Nanobody design against Staphylococcus haemolyticus heme oxygenase

The starting design was a 124-residue nanobody modelled against the staphylobilin-producing heme oxygenase of Staphylococcus haemolyticus.

Starting design: EVQLVESGGGLVQPGGSLRLSCAASGFTFEDAWMSWVRQAPGKGLEWVAVILDDGDLADYVDSVKGRFTISRDNAKKSLYLQMNSLRAEDTAVYYCAREGPLGPFSTRFSVDVRGQGTLVTVSS

Target: MFVVTNRITVKKGFAEKMAPRFTKGGKIEALQGFHKIEVWKVTRDHENEDMYVNTWWETEKDFEAWTKSDAFKEAHQNRDKTSSESSPVISSEIVKATVLSTLN

Folding the sequences together gives this model.
Amino acid sequence: MFVVTNRITVKKGFAEKMAPRFTKGGKIEALQGFHKIEVWKVTRDHENEDMYVNTWWETEKDFEAWTKSDAFKEAHQNRDKTSSESSPVISSEIVKATVLSTLN
Amino acid sequence: EVQLVESGGGLVQPGGSLRLSCAASGFTFEDAWMSWVRQAPGKGLEWVAVILDDGDLADYVDSVKGRFTISRDNAKKSLYLQMNSLRAEDTAVYYCAREGPLGPFSTRFSVDVRGQGTLVTVSS
């Protein structure tokens, strides 16, 4: 099992509003090896909010195939990209991980 | 067909005010996040403000905070920008815009549809 997390810092109030837009679905759920997507809000008392957008894959190769797919391009399309910062997103970081053990 | 039609631009003196309007059609306006973006002469496209689908949450580029207010009327399918304390640097074509989708790896909002724009000139 391979997990890729987008760790996003957003302005206060935006995490709960943004979360459903990441899990609307459409084409990602039909890709080989896709397991699930899950959006977490990090629990802490802070002015800005941290959210984790997690995608779960059977293998790293399945994830890589998705990043090259039309489904990925459609979901991340920047048709009229602005030259200025995109508020309310403050920062982001991609983290890739392999699951070593699981207890069900 | 998706349409966004801006109005309310014009010539105004520094310190003045304008109210921009945008009429939307061809999509479910009340489900969309909407923005104003602008393009100054010889410059790239700059994001100005965004408002979420229910209108209760908005955000602004730092240079307009406290001067500009974005609002929407979902019953009228309309987006607004109230611009106060206008400065010469606010001179631009202003576009009404619909925000595009968020993918799992999106790091910013991005416009998927915009109108033809309305010109705002701030000059003495």

Residues are numbered sequentially along each chain, without an antibody scheme. All structures and binding effects here were computed, and would need experiments to confirm them.

The binder's CDR3 reached between the target's helices and strands. Its P104 lay against target I37, T55 and W66, and its F105 against target V4, F63, W66, F72, H76 and I94. Binder W33 and CDR2 covered the target's surface around F14 and K17, while framework residues L45, W47 and R114 met the target loop from D80 to S87. This design served as the first lead.

1. The replacements L52→T, P101→L and V111→F left the ranking about level, and were not kept. Binder T52 touched target F14 and K17 as leucine had, and position 101 still only grazed the surface. Binder F111 reached target S83 as well as D80, but binder L102 and P104 lost contact with target M18 and I37, respectively. The gains and losses may have cancelled.

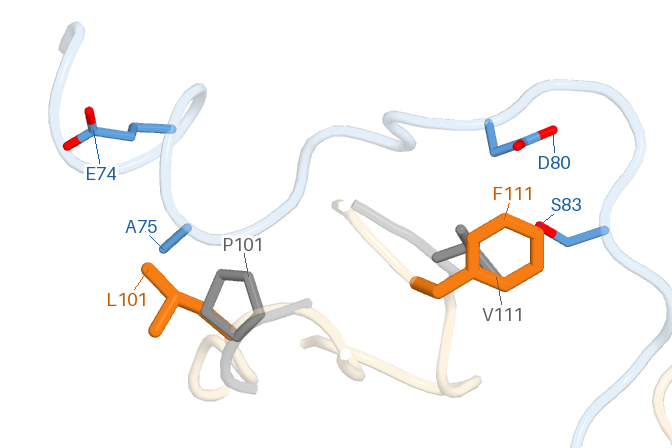
V111→F and P101→L beside target E74, A75, D80 and S83, with old side chains gray, new ones orange and target residues blue. Each close-up shows one of several predicted models, with close polar atoms joined by dashes; some don't hold up in repeat predictions, and the text doesn't count them.

2. A variant with W33→Q, P104→T and S110→T ranked far lower than the current lead and was dropped. No reliable pose emerged, so only the old contacts offered clues. Binder W33 had covered target K17, M18 and R21, P104 had rested on target I37, T55 and W66, and S110 had hydrogen-bonded to target Q77 and N78. Losing a broad aromatic face or proline's rigidity could have been costly, though no replacement was isolated.

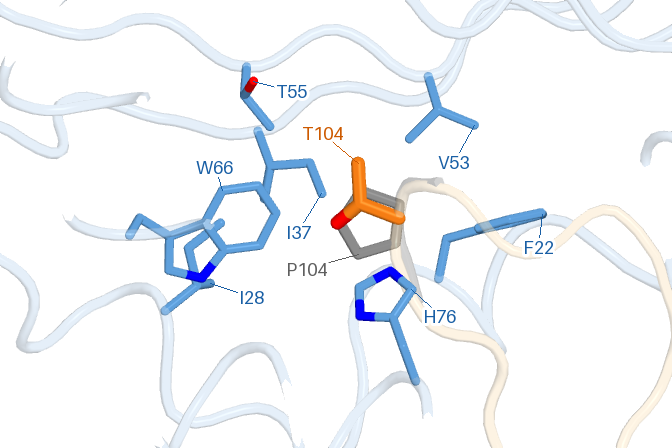
P104→T with target F22, I37, T55, W66 and H76.

3. Together, G100→K and F105→L ranked higher, and this variant became the current lead. Binder G100 had only brushed target R21, whereas lysine's long side chain donated hydrogen bonds to the target backbone at E74 and Q77. Binder L105 gave up target V4 but kept the rest of the largely hydrophobic pocket, along with its backbone hydrogen bond to target H76. The new polar anchor, an easier fit for leucine, or both could explain the gain.

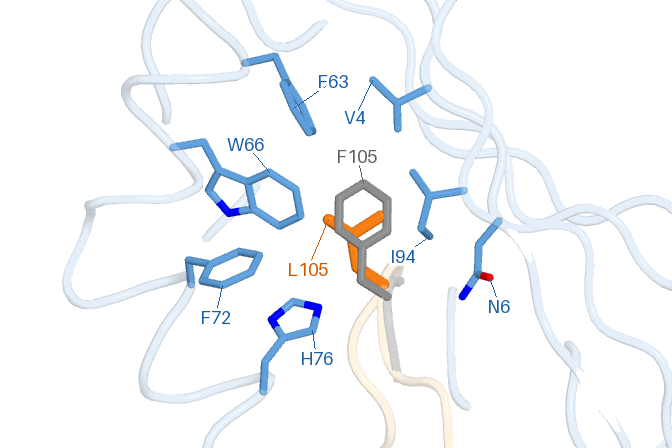
F105→L among target V4, N6, F63, W66, F72, H76 and I94.

4. Combining L52→D, D59→M and K100→Y was expected to hurt badly, so the lead stood. The pose shifted, and binder D52 found no stable partner where leucine had touched target F14 and K17. Binder M59 lay against target K17 and M18, without aspartate's salt bridge to target K11. Binder Y100 met target R21 and N78 but lacked lysine's bonds to target E74 and Q77. Removing these anchors together probably let the binder slide.

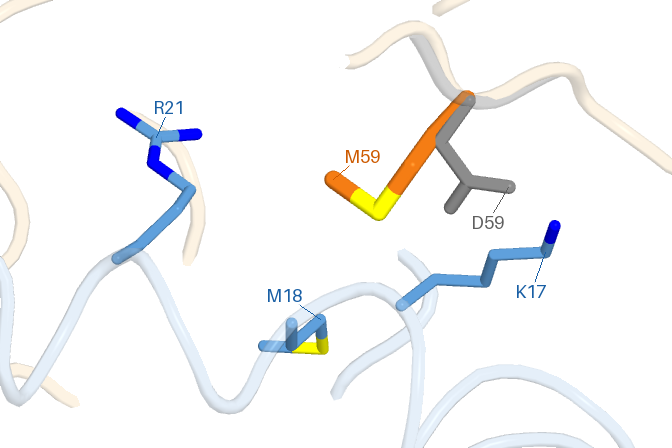
D59→M near target K17, M18 and R21, with the old binder laid onto the new pose.

5. With L52→Y and P101→Q, the design ranked far lower and was set aside. It could not be placed on the target with confidence. In the lead, binder L52 lay against target F14 and K17, and binder P101 skimmed target R21 and A75. Tyrosine may have been too bulky, or glutamine may have unsettled the loop, but there were no dependable new contacts to test either idea.

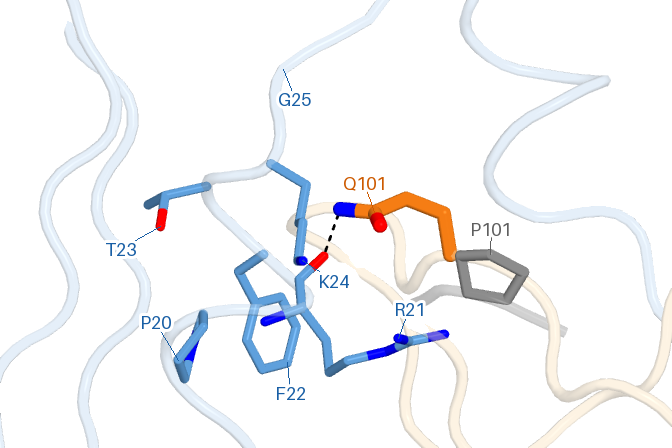
P101→Q beside the target stretch from P20 to G25.

6. The single replacement F109→L made little difference to the ranking and was not adopted. The smaller side chain kept target P88 and lost target M18. Elsewhere, binder D62 gained hydrogen bonds to target S86, while binder L45 left target T82. The aromatic ring appeared dispensable in this lead.

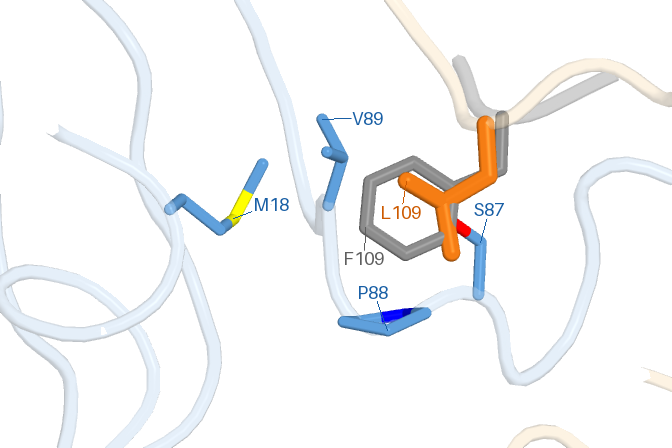
F109→L with target M18, S87, P88 and V89.

7. The set P104→V, L105→Y and F109→Y ranked lower, leaving the lead unchanged. Binder V104 kept target W66 but traded I37 and T55 for V53. Binder Y105 lost target F63 and touched N6, while binder Y109 left target M18 and lay along S86 to P88. The backbone hydrogen bond from binder S106 to target N6 also disappeared. The loop tip seemed less well seated, though the responsible replacement was unclear.

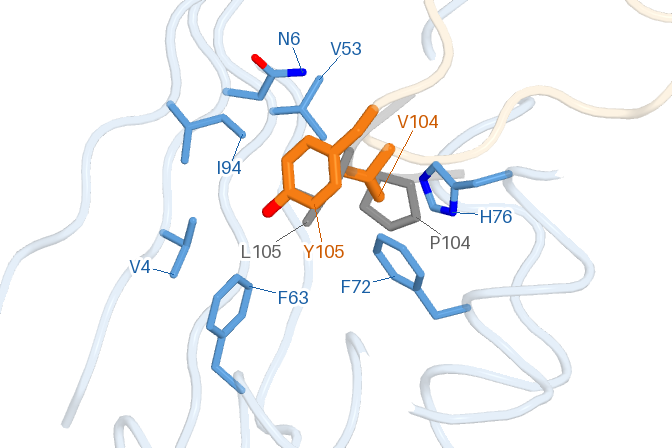
L105→Y and P104→V among target V4, N6, V53, F63, F72, H76 and I94.

8. Introducing L52→T, P101→L and R108→G was expected to help, and all three entered the current lead. Binder L101 packed against target R21, which proline had only grazed, and binder L102 regained that same residue. Binder T52 kept target K17 but released F14, which binder W33 picked up. Position 108 made scant contact before or after, so glycine may have acted by freeing the loop's backbone. Variant 1 had shared the first two replacements without a gain, but its background and third replacement differed, so R108→G could not take sole credit.

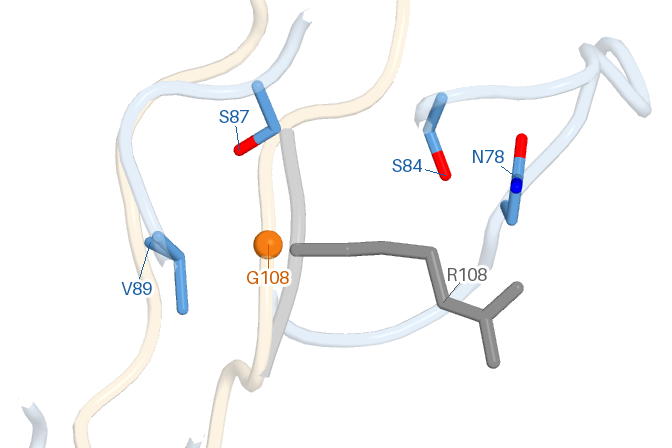
R108→G near target N78, S84, S87 and V89.

9. F109→L, repeated on this lead, ranked higher and was carried forward. As in variant 6, leucine retained target P88 and lost M18. Binder K100 also moved a hydrogen bond from the backbone of target Q77 to that of A75. These small changes did not clearly explain the gain. The new neighboring glycine may have altered which side chain fitted best, an example of how a replacement's value can depend on its background.

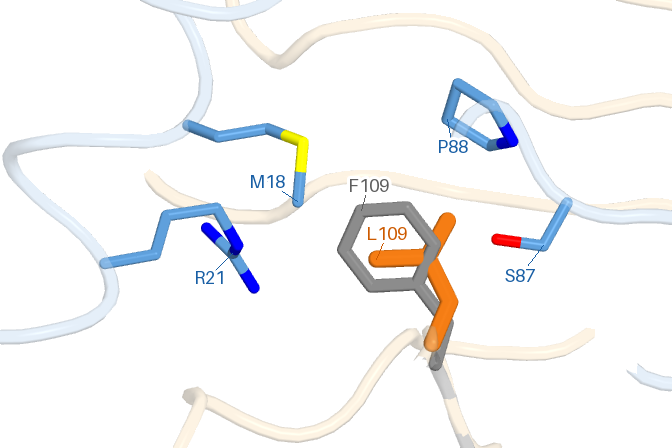
F109→L with target M18, R21, S87 and P88.

10. Pairing L105→F with T107→L ranked far lower, and neither was kept. Binder F105 added target V4 and N6 to leucine's contacts. Binder T107 had rested against target S92, whereas L107 only skimmed S84, V89 and S92, and binder L101 lost target K24. A fuller pocket was evidently not enough. Since phenylalanine had been accommodated in the starting design, the loss of the compact threonine was a plausible, unproven cause.

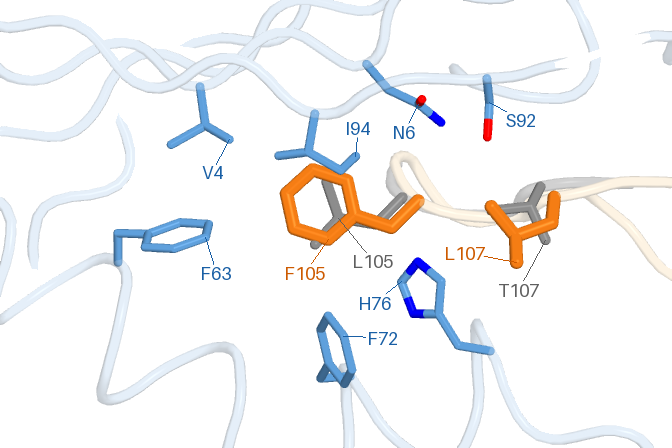
L105→F and T107→L among target V4, N6, F63, F72, H76, S92 and I94.

11. The variant carrying E99→Y, S106→W and V111→R was expected to hurt greatly and was discarded. Binder positions 99 and 106 lost their backbone hydrogen bonds to target R21 and N6, respectively. Binder W106 leaned on target H76 instead, and binder R111 met target D80 and hydrogen-bonded to T82. The larger side chains may have displaced the loop's backbone, at a cost their new contacts could not repay.

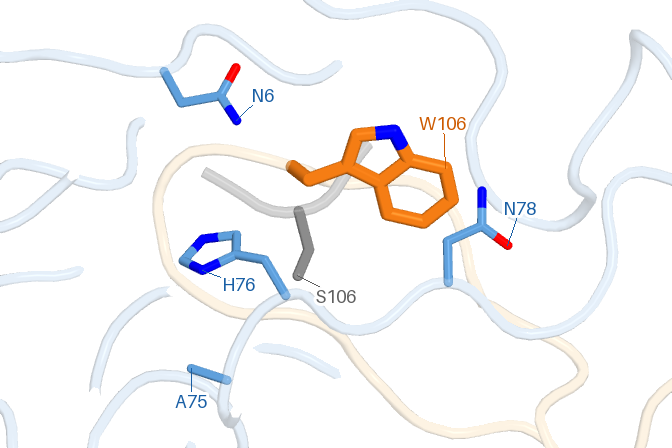
S106→W beside target N6, A75, H76 and N78.

12. On its own, D54→Y ranked about even with the current lead, which was retained. The aspartate's salt bridge to target K17 gave way to a glancing contact, while binder V61 and L109 gained target S86 and S87, respectively. That bridge was apparently either inessential or offset by those gains.

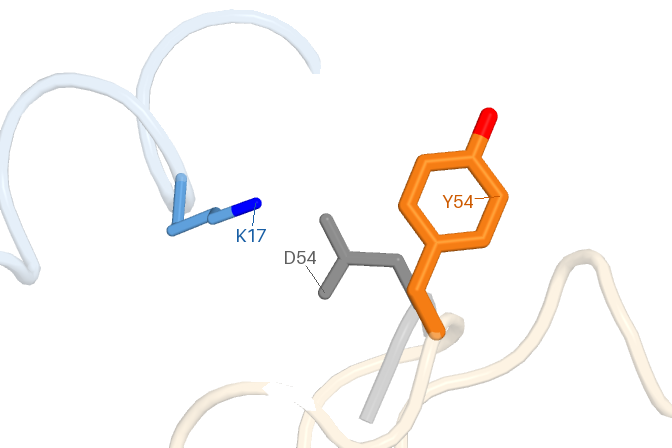
D54→Y next to target K17.

13. Tested alone, L105→Y ranked far lower, so leucine stayed. Tyrosine kept all of leucine's partners and added target V4. Farther away, however, binder L45 lost its contact with target D80, and binder R114 lost its salt bridge to the same residue. A buried hydroxyl probably suited this hydrophobic pocket poorly, and the extra length may have changed how the framework sat.

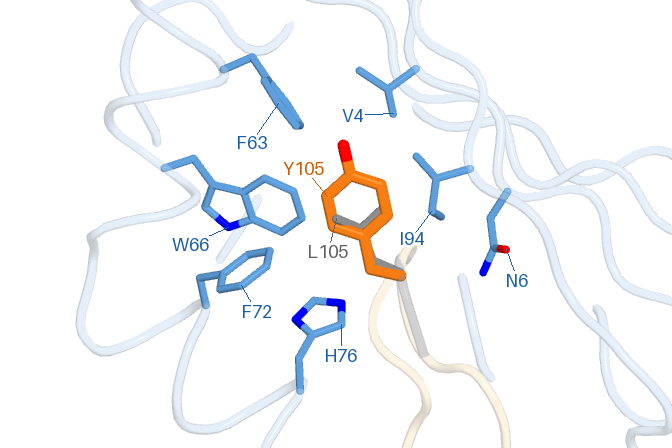
L105→Y among target V4, N6, F63, W66, F72, H76 and I94.

14. T52→L together with T107→L was expected to hurt severely, and the lead held. Binder L52 regained target F14, but binder L107 again made only faint contact with target S92. Binder L101 lost target K24, and binder L105 no longer packed against target H76. Both variants containing T107→L fell steeply, which cast suspicion on it, although it was never tested alone.

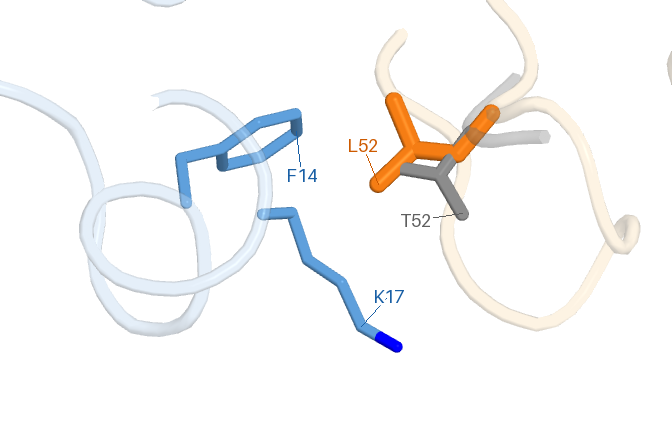
T52→L beside target F14 and K17.

The best design was variant 9, carrying L52→T, G100→K, P101→L, F105→L, R108→G and F109→L. It ranked far higher than the start, and its interface was predicted with confidence.

Final design: EVQLVESGGGLVQPGGSLRLSCAASGFTFEDAWMSWVRQAPGKGLEWVAVITDDGDLADYVDSVKGRFTISRDNAKKSLYLQMNSLRAEDTAVYYCAREKLLGPLSTGLSVDVRGQGTLVTVSS

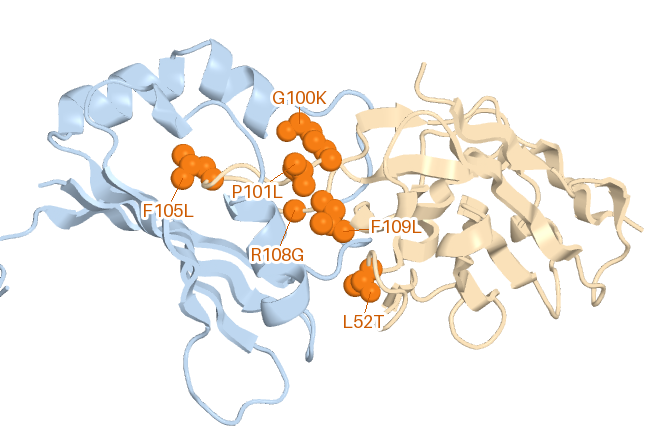
The whole final complex, with the target pale blue, the binder pale orange and side chains that differ from the start as orange spheres.

Overall, the predictions favored a CDR3 with a compact, nonpolar tip: binder P104 against target I37, T55 and W66, and binder L105 among target F63, W66, F72, H76 and I94. Backbone hydrogen bonds tied this loop to target N6, R21, A75 and H76. Around the tip, the preferred binder had small residues at 106 to 108, leucines at 101 and 102 against target R21, leucine at 109 against target P88, and lysine at 100 bonding to the target backbone. Several of these arrived together, so their separate contributions remained uncertain.

Outside CDR3, the favored interface kept aromatic binder W33 over target F14, K17, M18 and R21, acidic CDR2 residues facing target K11 and K17, and binder L45 and R114 against target D80. The clearest thing to avoid was tyrosine at binder position 105. The predictions also disfavored combinations that enlarged binder residues 106 or 107, replaced W33 or P104, put aspartate or tyrosine at 52, or removed the charges at 59 and 100. Preserving the seating of CDR3 appeared to matter more than adding contacts.